User: What surface of the target does this nanobody cover?

Expert: It covers a mostly helical face, with an adjoining loop, of a DUF2934 domain-containing protein from Acetobacteraceae. Every structure and outcome here is computed, with each mutation's effect inferred from a model rather than measured.

User: Here are the sequences, each numbered sequentially, without an antibody scheme.

Target: MRNPTRQPPFSTYWDRVNEALRTAGEPTAQRVEAETPYETGQPAEDAASVIIDQRRHHAAEEDRADQVYWEGH

Starting nanobody: QVQLQESGGGLVQAGGSLRLSCAASGTISGIYLMGWYRQAPGKEREFVATITRGDIPSYADSVKGRFTISRDNAKNTVYLQMNSLKPEDTAVYYCAVWKPGPGPYSGFDVYWGQGTQVTVSS

Folding the sequences together gives this model.
């Protein structure tokens, strides 16, 4: 679902997401990372925050899993 | 895999209040974000409010100061307190949840509720 009356074209939205990611020191978005925020009408800056938060959460899960593995082996 | 049960909609006079609830069940581990979206007849669905698993809310400009989102993680339930309702708020309100994909760059899958009608009379 697209919301053109409240959102810029996806390419413009994606550029804004990536500017926010770059400013935060994060890699460029994968297209799939921006699709749900765009389709649901989230502002680009909120999308960037969500993307960053999920990337950091996943990294923390990886660190915890590695620690459990070493402790159990 | 996620089922969403919305409640709390109805008819209310302008200036009134309603509280919407949405309970998530099924494969609910890993839900990152819960939120509310709305769609008026003949219009596209629009963002209303979301809240992250870290309890960080976000609001559409049209509802700031009037609506408050919250979640109860023990019940996997999201709430929308709607105060100072206006006829413009009339819409079907949909609950949604976002679940992340398996990797750090996999984005999110969205699951939607069936919707609950909110009608604000002048």

Trial 1 is Ser58Ala/Gly103Tyr/Tyr105Phe. Nanobody Ser58 hydrogen-bonds to target Asp46, Gly103 grazes His58, and Tyr105 lies against Gln30, Glu33 and Arg55. What happens?

Expert: Predicted affinity is far lower, with no reliable pose. Lost hydroxyls or added bulk could be responsible. Throughout, mutated residues are the nanobody's and their partners are the target's.

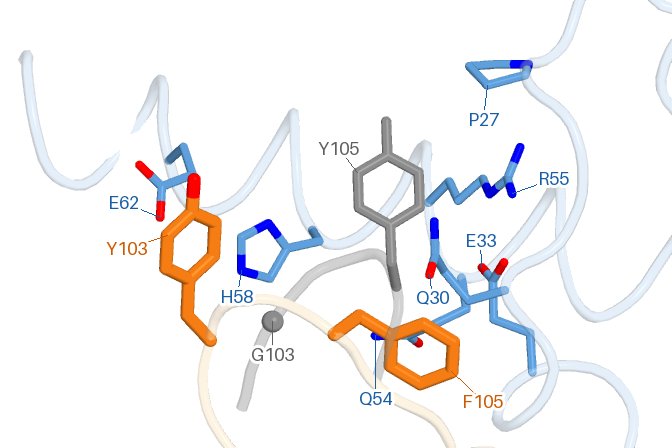
Tyr105Phe and Gly103Tyr near target Glu33, Arg55 and His58, with old side chains gray, new ones orange and target residues blue. Each close-up shows one of several predicted models, with close polar atoms joined by dashes; the description keeps to bonds found in a majority of the models.

User: Trial 2 is Leu33Trp/Ser58Tyr. Leu33 only brushes target Val50, and Ser58 bonds to Asp46.

Expert: The pair ranks much worse and finds no convincing placement. Two large rings may be more than these sites can hold.

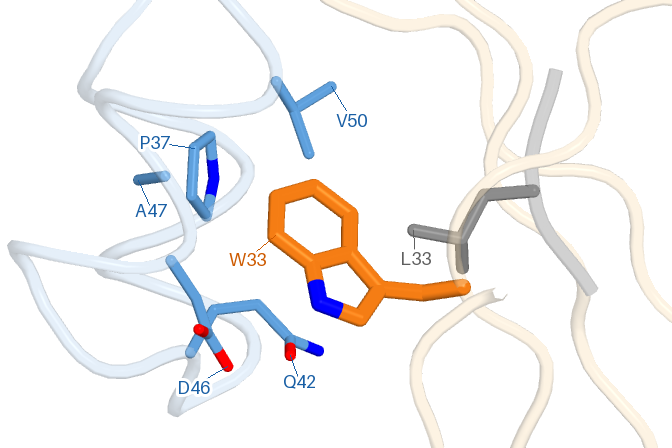
Leu33Trp near target Gln42, Asp46 and Val50.

User: Trial 3 is Pro102Thr/Pro104Gln/Phe108Thr. Pro102 makes a backbone hydrogen bond to target His58, which Pro104 also touches. Phe108 rests on Thr36, Val50 and Gln54, its backbone bonding to Thr36.

Expert: Computed binding goes down sharply, leaving the pose uncertain. CDR3, the third binding loop, probably loses both proline stiffness and aromatic packing.

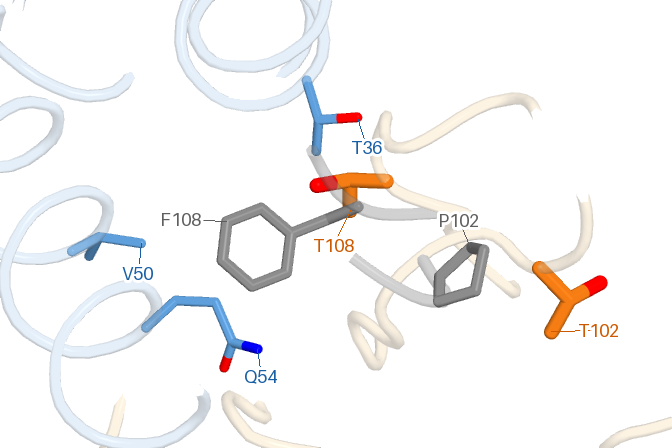
Phe108Thr and Pro102Thr with target Thr36, Val50 and Gln54.

User: What about trial 4, Leu33Tyr/Arg53Lys/Tyr105Phe? Arg53 hydrogen-bonds to target Gln54 and leans on His57, Leu33 skims Val50, and Tyr105 meets Gln30, Glu33 and Arg55.

Expert: It is predicted to destabilize the complex greatly, and no dependable pose emerges. It shares Tyr105Phe with trial 1 and a ring at 33 with trial 2, so both are suspects.

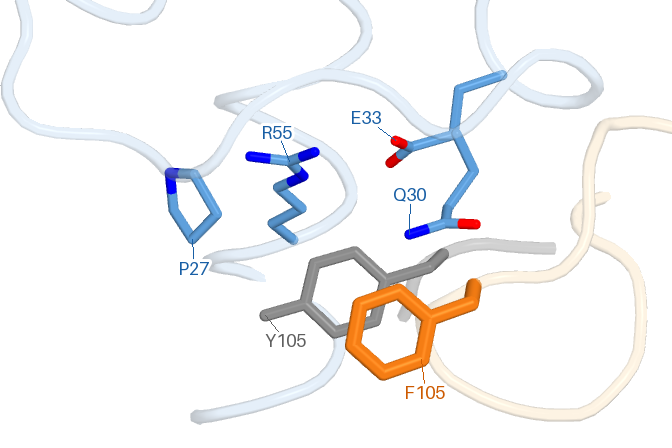
Tyr105Phe beside target Gln30, Glu33 and Arg55.

User: Trial 5, Arg53Phe/Phe108Ile, replaces the same arginine and the ring over target Thr36, Val50 and Gln54.

Expert: It ranks far worse, without a trustworthy pose. Branched isoleucine may fit poorly where a flat ring lies, though Arg53Phe could also contribute.

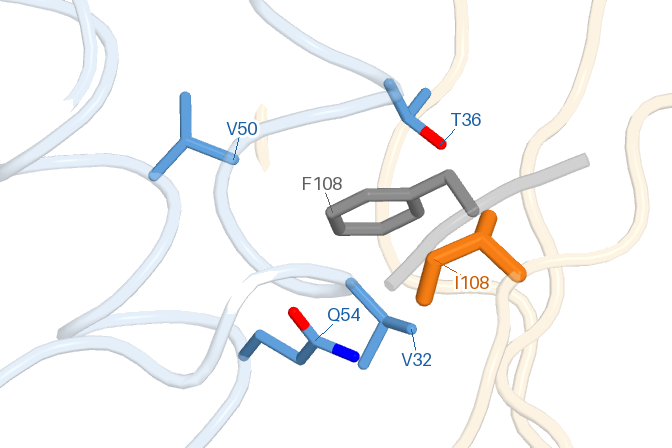
Phe108Ile near target Thr36, Val50 and Gln54.

User: Trial 6 is Asp55Leu/Ser58Pro/Pro100Phe. Asp55 has no lasting contact, Ser58 bonds to target Asp46, and Pro100 touches Gln54.

Expert: Predicted affinity is higher, making this the best design so far. Phe100 spreads across target Asp53, Gln54 and His57, Leu55 reaches Ser49, and Pro58 sits against Asp46. Nanobody Thr50 gains a hydrogen bond to Gln42, and the Gly101 backbone bonds to Gln54 and His58. Nanobody Tyr37 loses its bond to Gln42, and Arg53 lets go of Gln54 and His57.

Broader packing plausibly drives the gain, as may removing an acid near an acidic surface. Ser58's hydrogen bond appears dispensable here.

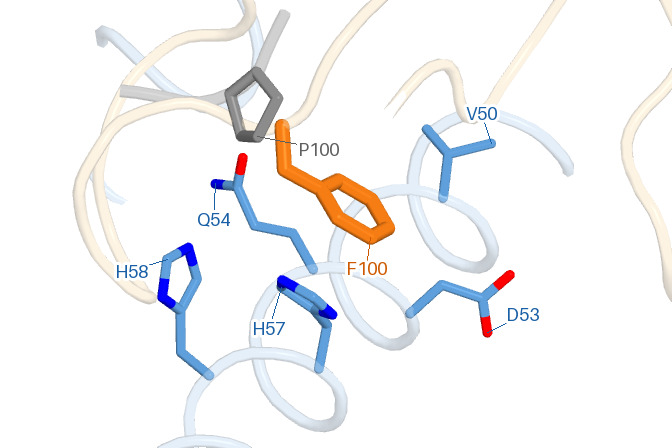
Pro100Phe beside target Asp53, Gln54 and His57.

User: Building on that, trial 7 is Trp98Asp/Phe100Tyr/Gly103Ser. Trp98 covers target Thr36, Pro37, Thr40 and Gln42, Phe100 covers Asp53, Gln54 and His57, and Gly103's backbone bonds to Gln54 and His58.

Expert: These are predicted to weaken binding severely, with no credible pose. A small charged group replacing tryptophan on a partly nonpolar patch is the likeliest cause.

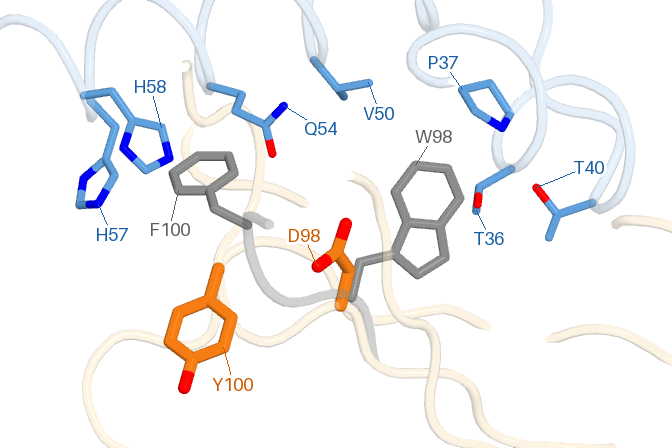
Trp98Asp and Phe100Tyr near target Pro37, Thr40, Gln54 and His57.

User: Trial 8 is Leu33Val/Gly101Asp/Gly107Pro. Leu33 grazes target Gln42 and Val50, Gly101's backbone bonds to Gln54 and His58, and Gly107 brushes Val32 and Gln54.

Expert: Computed binding goes far down, and the placement is unresolved. Glycine permits backbone angles that other residues resist, so CDR3 may lose its shape.

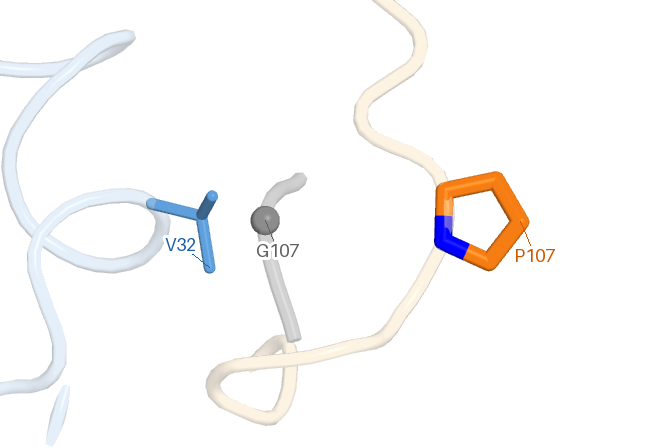
Gly107Pro near target Val32.

User: And trial 9, Trp98Tyr/Gly101Ile/Gly103Phe? Trp98 lies over the target's Pro37 patch, and both glycines bond to Gln54 and His58.

Expert: This ranks much worse, again lacking a reliable pose. Bulky replacements may push the loop's backbone off the helix, which obscures whether tyrosine could serve at 98.

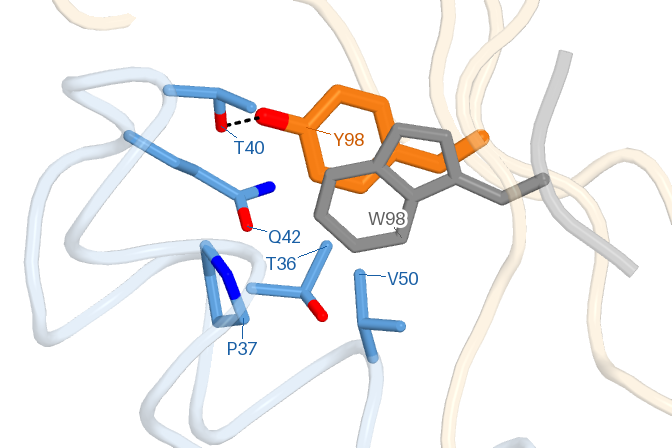
Trp98Tyr near target Thr36, Pro37 and Thr40.

User: Trial 10 is Phe100Thr/Pro104Met. Phe100 spans target Asp53, Gln54 and His57, while Pro104 touches Arg55 and His58.

Expert: Predicted affinity is lower. Met104 keeps proline's partners and adds Ala59, but Thr100 retains only Gln54, and nanobody Phe108 loses Ile51. The ring's lost coverage seems to outweigh methionine's reach.

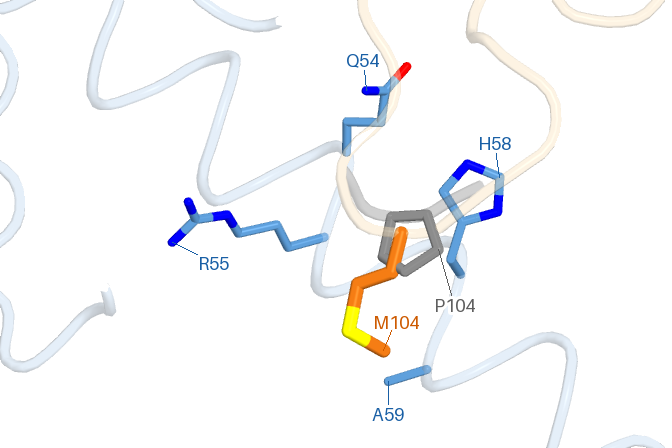
Pro104Met beside target Arg55, His58 and Ala59.

User: Trial 11 is Pro102Phe/Gly107Lys. Pro102 now only skims target His58, and Gly107 lightly touches Val32 and Gln54.

Expert: The pair is predicted to stabilize the complex and becomes the best design so far. Lys107 forms salt bridges with target Glu35 and Glu39, while Phe102 still just grazes His58. Charge pairing is the likelier explanation, though neither mutation is tested alone.

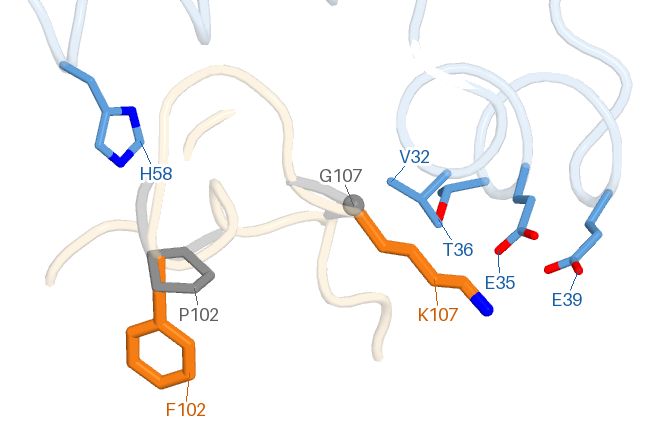
Gly107Lys and Pro102Phe with target Glu35, Glu39 and His58.

User: From there, trial 12 is Tyr32Trp/Pro104Leu/Phe108Leu. Tyr32 touches target Val50 and hydrogen-bonds to Asp53, and Pro104 meets Arg55 and His58. Phe108 nestles among Thr36, Pro37, Val50, Ile51 and Gln54.

Expert: It ranks far worse, and the model cannot place it with confidence. Leucine may underfill the site at 108, and tryptophan lacks tyrosine's hydroxyl for Asp53.

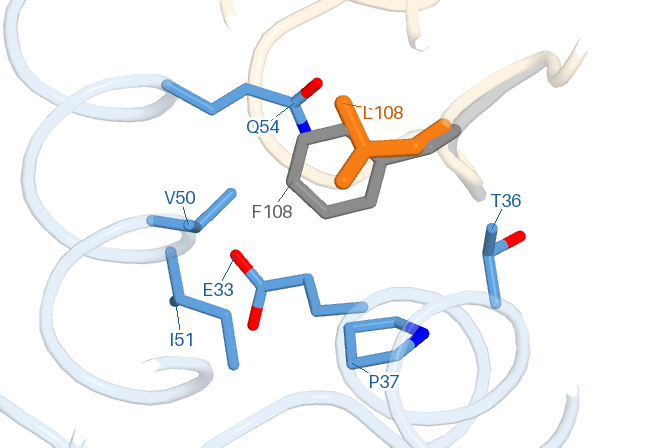
Phe108Leu among target Thr36, Pro37, Val50 and Ile51.

User: Trial 13 is Trp98Pro/Gly103Ser/Lys107Gly. Trp98 covers the Pro37 patch and target Val50, Gly103 bonds to Gln54 and His58, and Lys107 pairs with Glu35 and Glu39.

Expert: Computed binding goes down steeply, with no settled pose. Removing the large ring and the positive charge together probably costs too much.

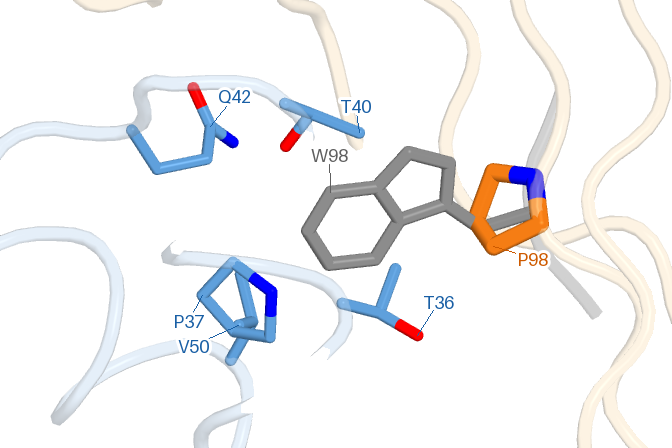
Trp98Pro near target Pro37, Thr40 and Val50.

User: Trial 14 is Leu55Ala/Tyr105Ser. Leu55 rests on target Ser49, and Tyr105 on Gln30, Glu33 and Arg55.

Expert: This is predicted to weaken binding. Ala55 has no persistent contact, and Ser105 keeps Gln30 and Glu33 but loses Arg55. Both shorter side chains appear to give up useful reach.

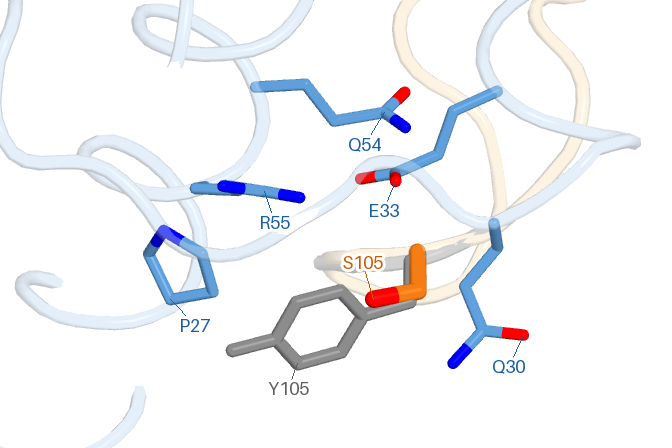
Tyr105Ser near target Gln30, Glu33 and Arg55.

User: Trial 15 is Thr50Ile/Phe102Arg/Lys107Tyr. Thr50 hydrogen-bonds to target Gln42, Phe102 brushes His58, and Lys107 pairs with Glu35 and Glu39.

Expert: Predicted affinity is much lower, and the pose is unreliable. Isoleucine cannot make that side-chain hydrogen bond, nor tyrosine those salt bridges, so either loss could matter.

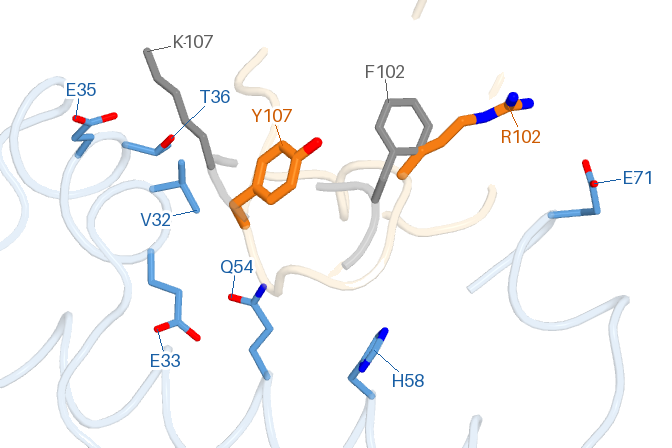
Lys107Tyr and Phe102Arg near target Glu35 and His58.

User: Trial 16 is Trp98Leu/Phe102Pro/Lys107Gly. It replaces the tryptophan over target Thr36, Pro37, Thr40, Gln42 and Val50, the ring near His58, and the lysine at Glu35 and Glu39.

Expert: It ranks far worse. Leu98 holds only Thr36, the salt bridges vanish, and Pro102 grazes His58. Nanobody Phe47 loses Gln42 and Pro43, Pro58 slides from Asp46 to Pro43, Tyr37 bonds to Thr40's backbone, and Phe108 picks up Glu33. Beyond undoing trial 11, losing the tryptophan seems to let the interface shift.

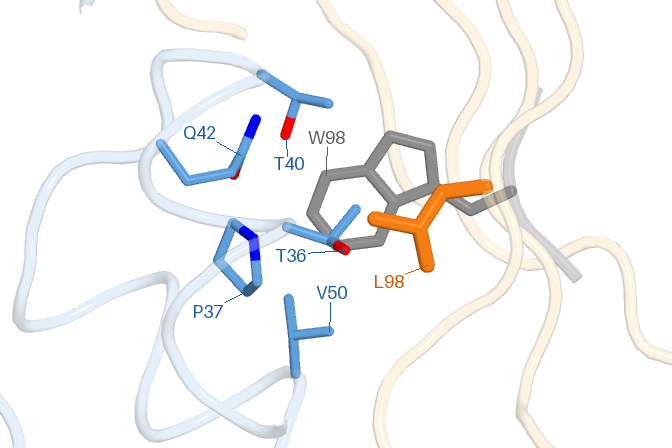
Trp98Leu near target Thr36, Pro37 and Thr40.

User: Trial 17 is Ile28Val/Gly30Asn/Thr50Ser. Ile28 and Gly30 have no regular partners, and Thr50 bonds to target Gln42.

Expert: Computed binding goes up, so this becomes the best design so far. Ser50 keeps the bond, while Val28 and Asn30 stay off the target. Nanobody Glu46 gains a salt bridge to target Arg6, and Gly103 loses its bond to Gln54. The mutated residues' own contacts don't explain the gain.

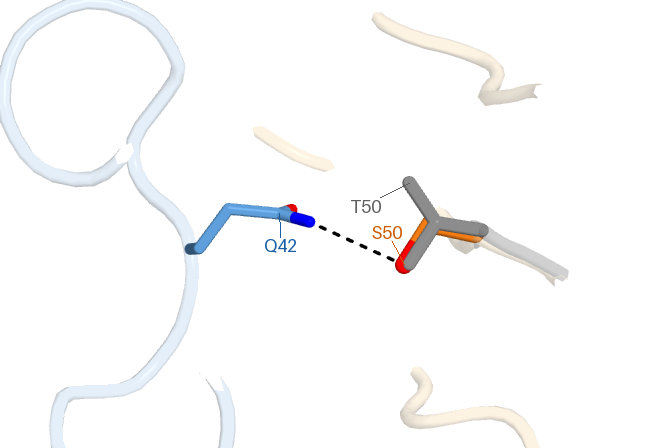
Thr50Ser beside target Gln42.

User: Which design is best overall?

Expert: The trial 17 design, which also carries the mutations from trials 6 and 11, ranks far better than the start and has a confidently predicted interface.

Final nanobody: QVQLQESGGGLVQAGGSLRLSCAASGTVSNIYLMGWYRQAPGKEREFVASITRGLIPPYADSVKGRFTISRDNAKNTVYLQMNSLKPEDTAVYYCAVWKFGFGPYSKFDVYWGQGTQVTVSS

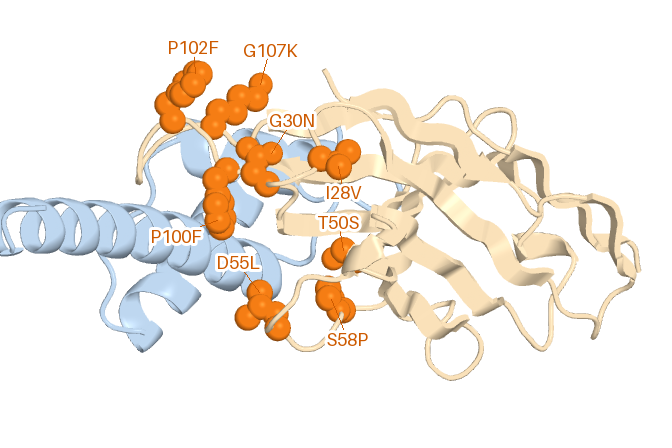
The final complex, with the target pale blue, the nanobody pale orange and side chains that differ from the start as orange spheres.

User: What does this target want from a binder?

Expert: The predictions favor an aromatic CDR3: Trp98 and Phe108 over the target's Thr36, Pro37 and Val50 patch, Phe100 along Asp53, Gln54 and His57, and Tyr105 reaching Arg55. They also favor lysine at 107 facing Glu35, and glycines at 101 and 103, whose backbones bond to His58.

Around that core, the favored design has Tyr32 bonding to target Asp53, a small hydroxyl side chain at 50 for Gln42, Leu55 on Ser49 and Pro58 on Asp46. Framework Phe47 covers the loop at Gln42, and Glu46 pairs with Arg6.

The predictions argue against shrinking the rings at 98, 100, 105 and 108, crowding those glycines, placing rings at 33 or removing the charge at 107. Every trial combines mutations, so each single-position preference remains an inference.